The target was acyl carrier protein from Actinomycetes.

Target sequence: MSENPVVRDVDTVNESEVFDGIVSMLAEMLAEFDVDPSEIGRDTEFHDDLEMESIDLVALSGLLRERWGDQVNFAQFIAGMELEQIMHVTVGQLVRFVVDSVNNPSPGGEDQP

Starting nanobody, numbered sequentially along the chain: QVQLVESGGGLVQAGGSLRLSCAASGSISNLIVSGWYRQAPGKQRELVATIYDDGETDYADSVKGRFTISRDNAKNTVYLQMNSLKPEDTAVYYCRHLRVASRVFRDYWGQGTQVTVSS

In silico complex, binder last:
């Protein structure tokens, strides 16, 4: 009688769901540049591995906000990072940021009134 | 090379006010983040207040309601008005501008200004 499995919160996102979404966005954004989506992993660096420039990351931030809401604030993500960290940002780091933003909205905008 | 110069720090009694200024030596294009950061003894540097390119602002919980960030684009200056200061606000305060260059992000930091709040 083990009918009490770990209950998932259906109003949250997990890393796998967000990862797949981001990979889909990257595939669309980079369609003209022969990027193979199956080669994108959590350790993939936007700058060094995907050859994305800073303006491309800003464009991606718009897609994130469209998909997961205004709580996903890329400038806030960047504001918490030193420049060297920004230059080596990975897909996995962005996935974590989106998950955290959706599941734990900003202090002034948390979904727990 | 653009330089950021902070001013307005010093010693103040708890409950007092200070206004920090961060003047840039020239204009900086394509700013996405302007902000104030602080580092207390023995702690990592933390974000205090941010003003984004669209004018939206954000604050650390510990300063919300007491600190106000503002910007004067004509003077290339960002301000931090600090009211109701507490001993816990004692730190070196740094201003930062982060801009989007065509291929990379560029980061500008001030030298830091000491704020000491006595009880």
């Amino acid at each position: 009688m083990s009918e009490n499995p770990v209950v998932r919160d259906v109003d949250t996102v997990n890393e796998s769901e967000v990862f797949d979404g981001i990979v889909s966005m990257l595939a669309e954004m980079l369609a003209e540049f022969d990027v193979d989506p199956s080669e994108i992993g959590r350790d993939t660096e936007f700058h060094d591995d995907l050859e994305m420039e800073s303006i491309d990351l800003v464009a991606l931030s718009g897609l994130l906000r469209e998909r997961w809401g205004d709580q996903v604030n890329f400038a806030q993500f960047i504001a918490g990072m030193e420049l060297e960290q920004i230059m080596h940002v990975t897909v996995g780091q962005l996935v974590r940021f989106v998950v955290d933003s959706v599941n734990n909205p900003s202090p002034g905008g948390e979904d727990q009134p | 090379q653009v330089q950021l110069v902070e001013s307005g720090g010093g010693l103040v009694q708890a409950g007092g006010s200070l206004r920090l200024s961060c003047a840039a030596s020239g204009s900086i294009s394509n700013l996405i983040v302007s902000g104030w950061y602080r580092q207390a003894p023995g702690k990592q540097r933390e974000l205090v207040a941010t003003i984004y390119d669209d004018g939206e602002t954000d604050y650390a919980d510990s300063v919300k309601g007491r600190f106000t960030i503002s910007r004067d684009n004509a003077k290339n200056t960002v301000y931090l008005q600090m009211n109701s200061l507490k001993p816990e606000d004692t730190a070196v305060y740094y201003c930062r501008h982060l801009r989007v260059a065509s291929r990379v992000f560029r980061d500008y930091w001030g030298q830091g200004t000491q704020v000491t709040v006595s009880s």

All structures and binding outcomes described here came from computation rather than experiment.

## Candidate 1: R103Q+D107W

Both mutations lay in the binder's CDR3 loop. R103 touched target E53 and shared a backbone hydrogen bond with S54, while D107 rested on target L83, near the like-charged E82. In simulations of the complex, the variant was predicted to bind less favorably than the starting design. It could not be placed reliably, and neither mutation could be singled out.

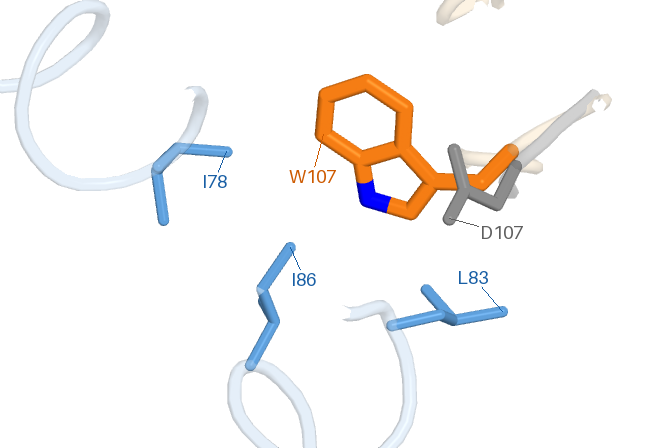
D107W laid onto the earlier pose near target I78, L83 and I86, with the old side chain gray, the new one orange and target residues blue. In every panel, a dashed line is a polar contact in that particular model; the description keeps to bonds found in a majority of the models.

## Candidate 2: L98E

Binder L98, in CDR3, lay against target I78 and I86. The model indicated that L98E weakened the interface. No dependable pose emerged, but burying a carboxylate against isoleucines would probably cost hydration without supplying a polar partner.

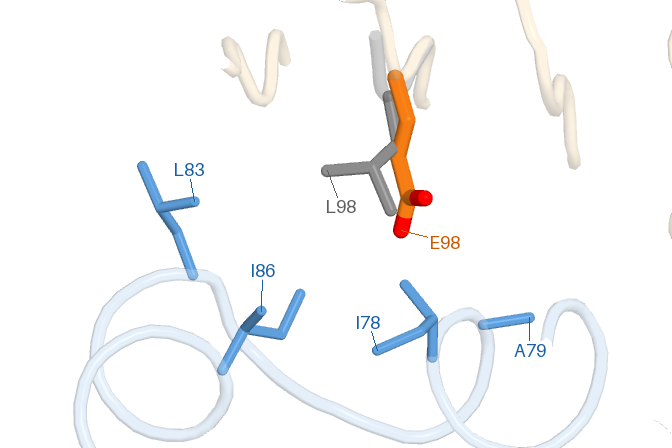
L98E laid onto the earlier pose, with target I78, A79, L83 and I86.

## Candidate 3: V33W+D107M

In CDR1, V33 contacted target A75 and A79, while D107 in CDR3 met target L83. With V33W+D107M, predicted binding weakened. The binding geometry was uncertain. Tryptophan may have been too large for this helix surface, although methionine could also have been responsible.

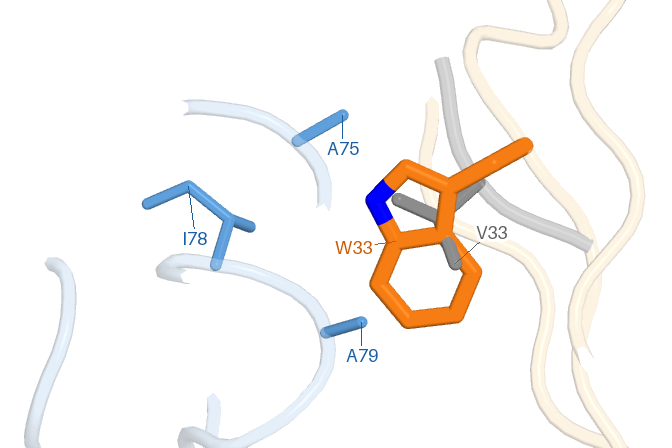
V33W laid onto the earlier pose, with target A75, I78 and A79.

## Candidate 4: F105Y

The ring of CDR3 residue F105 sat among target S54, L57, F74 and I86. In terms of predicted binding, the F105Y variant was probably impaired. Its pose was unresolved, but the added hydroxyl may have suited this largely nonpolar pocket poorly.

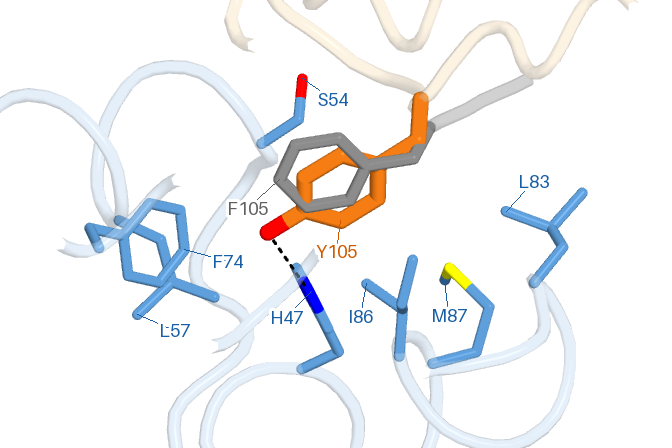
F105Y with target residues including S54, L57, F74 and I86.

## Candidate 5: Y52H+F105E

Y52, in CDR2, leaned on target A75 and Q76, and binder F105 occupied the nonpolar pocket. The variant was predicted to bind less favorably than the starting design and had no reliable placement. Exchanging a ring in the pocket for a charge seemed the likelier cause, though it was not tested alone.

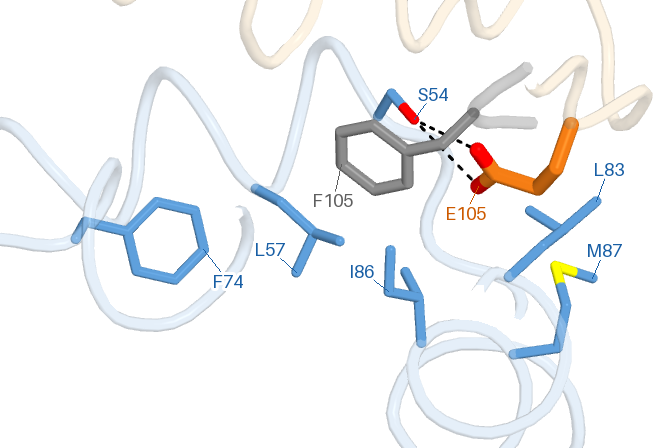
F105E with target S54, L57, F74, L83, I86 and M87.

## Candidate 6: V100I+F105Y

Both CDR3 residues touched target S54, with F105 also reaching target L57, F74 and I86. According to the model, V100I+F105Y weakened the interface. No contacts could be assigned confidently, but the result agreed with the probable cost of F105Y alone.

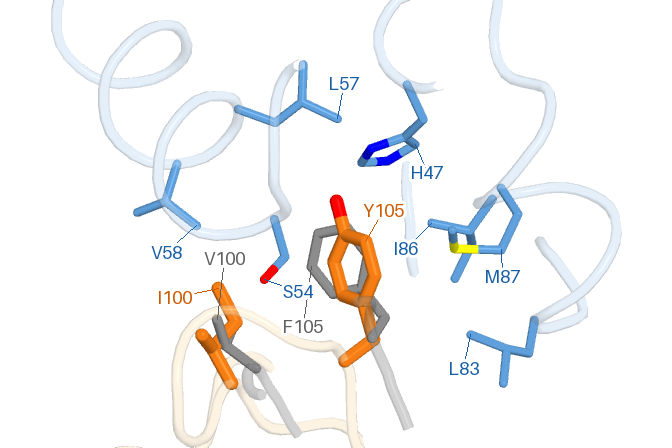
V100I+F105Y with target residues including S54, L57, V58 and I86.

## Candidate 7: R96S

At the base of CDR3, R96 hydrogen-bonded to the backbone of target A79 and M81. With R96S, computed binding weakened, leaving the starting sequence as the best design so far. The pose was uncertain, but serine was probably too short to reach the carbonyls at the end of this target helix.

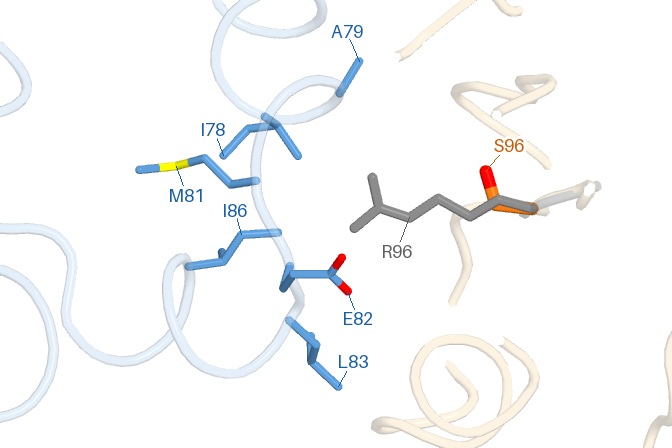
R96S laid onto the earlier pose, with target residues including A79, M81 and E82.

## Candidate 8: V100I+R106A

Within CDR3, V100 touched target S54, whereas R106 had no persistent target partner. Predicted binding was greatly improved, and the variant became the best design so far.

I100 kept the S54 contact and extended to target V58, while A106 remained unengaged. Binder R103 gained a salt bridge to target D56, along with packing and a backbone hydrogen bond to I55. Binder L98 lost contact with target I86, as did F105 with target L57, and V104 lost its backbone hydrogen bond to target S54. The larger isoleucine and the removal of arginine may have reseated the loop, but their contributions were not separated.

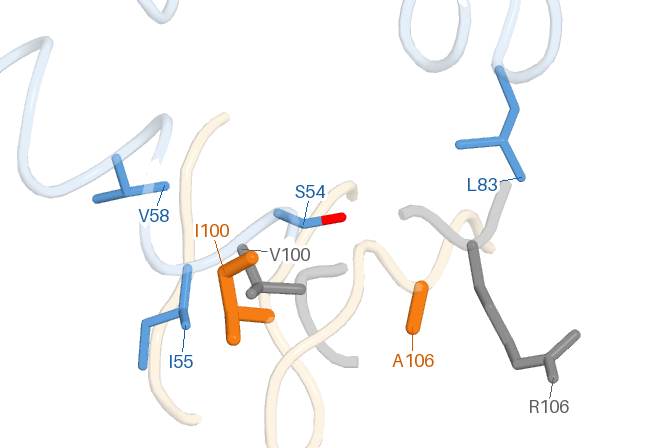
V100I+R106A with target S54, I55, V58 and L83.

## Candidate 9: I32M+R96I

In the updated design, CDR1 residue I32 contacted target A75 and I78, and binder R96 still bonded to the backbone of target A79 and M81. The variant was predicted to bind far less favorably than the best design so far. No trustworthy pose was obtained. The isoleucine side chain cannot donate hydrogen bonds, suggesting the same deficit as in R96S, although I32M may have contributed.

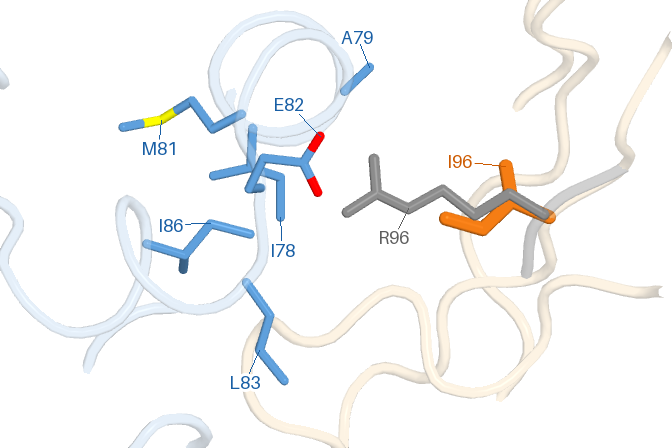
R96I laid onto the earlier pose, with target residues including A79, M81 and E82.

## Candidate 10: S102D

S102, in CDR3, only grazed target I55. The model indicated that S102D strengthened the interface, and the mutation was carried forward. The aspartate formed no lasting contact with the target, so direct interactions did not explain the gain.

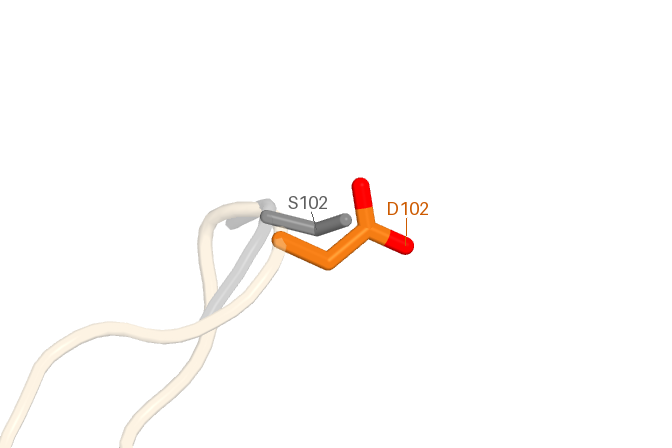
S102D, with no target residue close enough to be drawn.

## Candidate 11: V33F

CDR1 residue V33 now rested on target A79 alone. With V33F, predicted binding improved greatly, giving a new best design so far. F33 covered both target I78 and A79, although binder F105 lost contact with target F74. The small alanine probably left room for a phenyl ring to lie against the helix and bury more nonpolar surface.

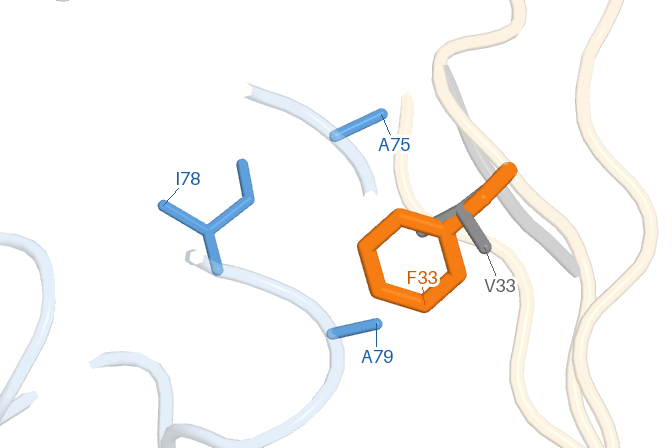
V33F with target A75, I78 and A79.

## Candidate 12: A101R

At this stage, A101 in CDR3 had no stable target contact. The A101R variant was essentially unchanged in predicted binding and was not retained. Arginine also found no partner, consistent with a side chain facing solvent.

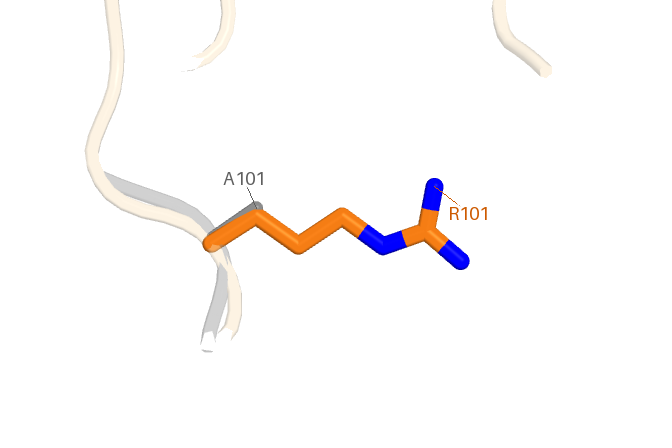
A101R, with no target residue near enough to be shown.

## Candidate 13: F105L+D107A

In CDR3, F105 nestled against target S54, I78, L83 and I86, with its backbone hydrogen-bonded to S54. Binder D107 also touched target L83. From simulations of the complex, the variant was expected to bind far less favorably than the best design so far. Its placement was uncertain, but shrinking both side chains may have left the patch around target L83 poorly covered.

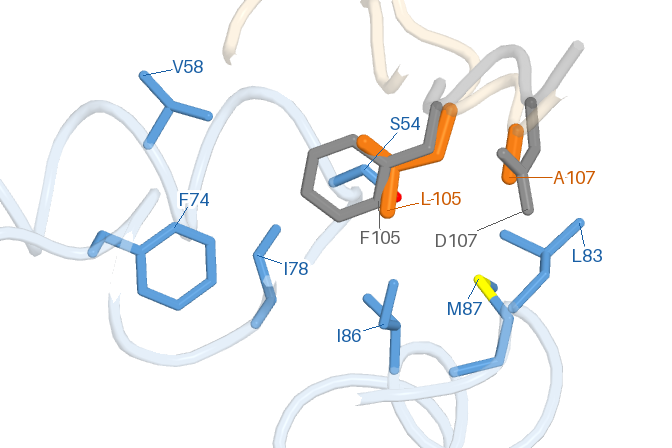
F105L+D107A with target residues including S54, I78, L83 and I86.

## Candidate 14: Y52H+V104Q

Y52 in CDR2 lay against target A75 and Q76, while V104 in CDR3 merely brushed target S54. Y52H+V104Q left the modelled strength of the interface about the same, and the pair was not kept.

H52 retained target A75 and hydrogen-bonded to N73, while Q104 hydrogen-bonded to target E53 and S54. Binder F33 gained target A75, and binder D54 and E56 formed salt bridges with target R65, but binder D58 lost its bond to target Q76. The new polar contacts may only have offset that loss and the cost of shedding water.

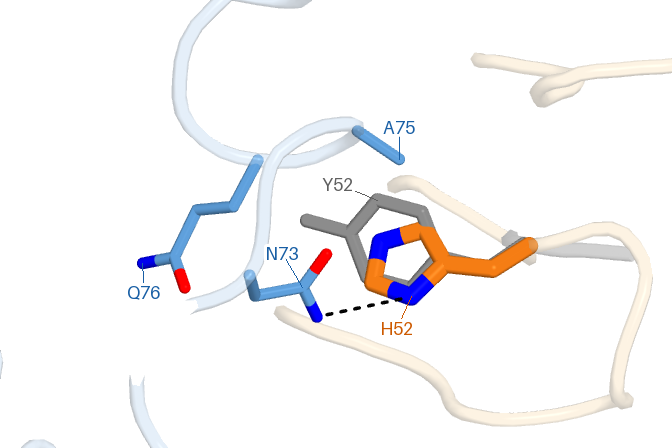
Y52H with target N73, A75 and Q76.

## Candidate 15: F33N

The CDR1 ring of F33 covered target I78 and A79. With F33N, predicted binding weakened sharply. Asparagine made only glancing contact with target A75 and A79, supporting the inference that this helix face rewarded nonpolar coverage.

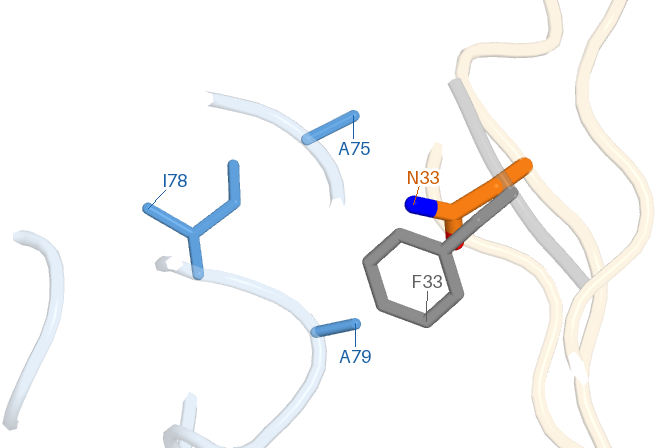
F33N with target A75, I78 and A79.

## Candidate 16: F33L+F105D

F33 in CDR1 contacted target I78 and A79, and F105 in CDR3 met target S54, I78, L83 and I86. Modelled binding of the variant was severely impaired, and no reliable pose was found. A carboxylate in the nonpolar pocket was a plausible cause, though the smaller leucine may also have sacrificed packing.

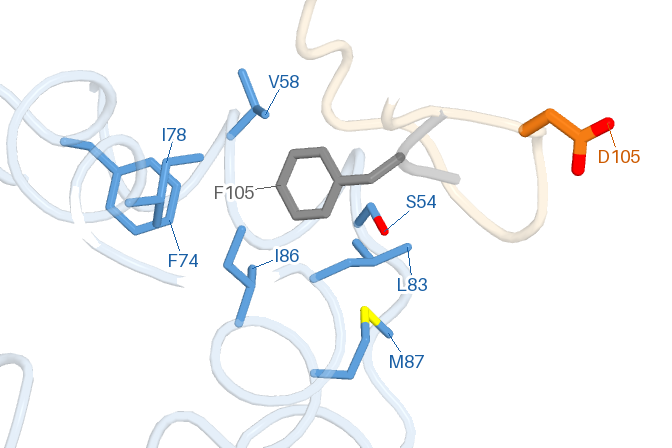
F105D laid onto the earlier pose, with target residues including S54, I78, L83 and I86.

## Candidate 17: E56G+R103S

E56 in CDR2 had no consistent target contact. R103 in CDR3 touched target E53 and I55, formed salt bridges with E53 and D56, and paired its backbone with those of S54 and I55. In simulations, the variant was predicted to bind about as favorably as the best design so far, which it did not replace. G56 stayed unengaged, while S103 preserved the backbone bonds and the contact with target I55. The salt bridges therefore appeared dispensable, unless E56G masked their loss.

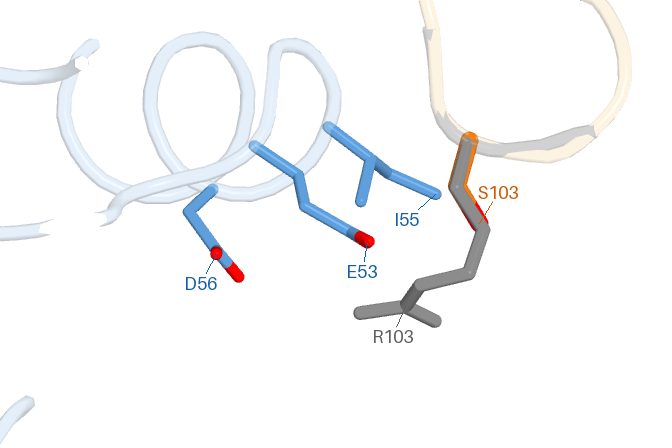
R103S with target E53, I55 and D56.

## The resulting design

The best design overall carried V33F+V100I+S102D+R106A. It had a confidently modelled interface and was predicted to bind far better than the starting nanobody.

Final sequence: QVQLVESGGGLVQAGGSLRLSCAASGSISNLIFSGWYRQAPGKQRELVATIYDDGETDYADSVKGRFTISRDNAKNTVYLQMNSLKPEDTAVYYCRHLRIADRVFADYWGQGTQVTVSS

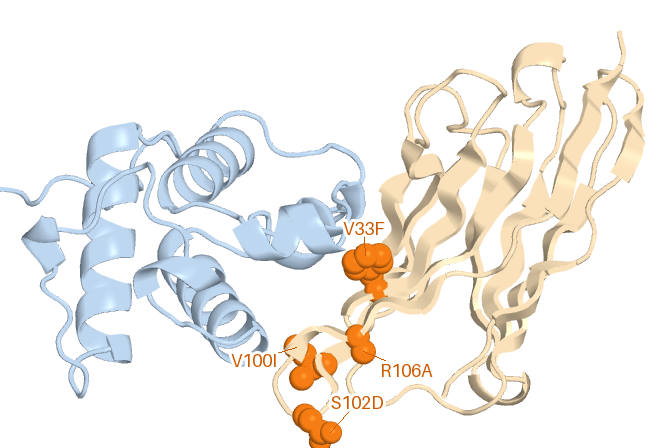
The final complex, with the target pale blue, the binder pale orange and side chains differing from the start as orange spheres.

The predictions favored nonpolar coverage of the target's helices. Binder F33 covered target I78 and A79, L98 met target I78, and F105 lay against target I78, L83 and I86. Isoleucine at binder position 100, favored together with A106, reached target S54, I55 and V58. Aspartate was preferred to serine at binder position 102, for reasons the contacts did not reveal.

Among polar interactions, the predictions favored a long hydrogen-bond donor, arginine, at binder position 96 to reach the backbone of target M81. Binder position 103 seemed to serve mainly through backbone pairing with target S54 and I55, and extra polar contacts elsewhere brought no clear gain.

The changes to avoid, on these predictions, were a negative charge at binder position 98, a small polar residue at 33 and the loss of R96. Replacing F105 also appeared unfavorable, probably even with tyrosine, although most of that evidence came from paired mutations.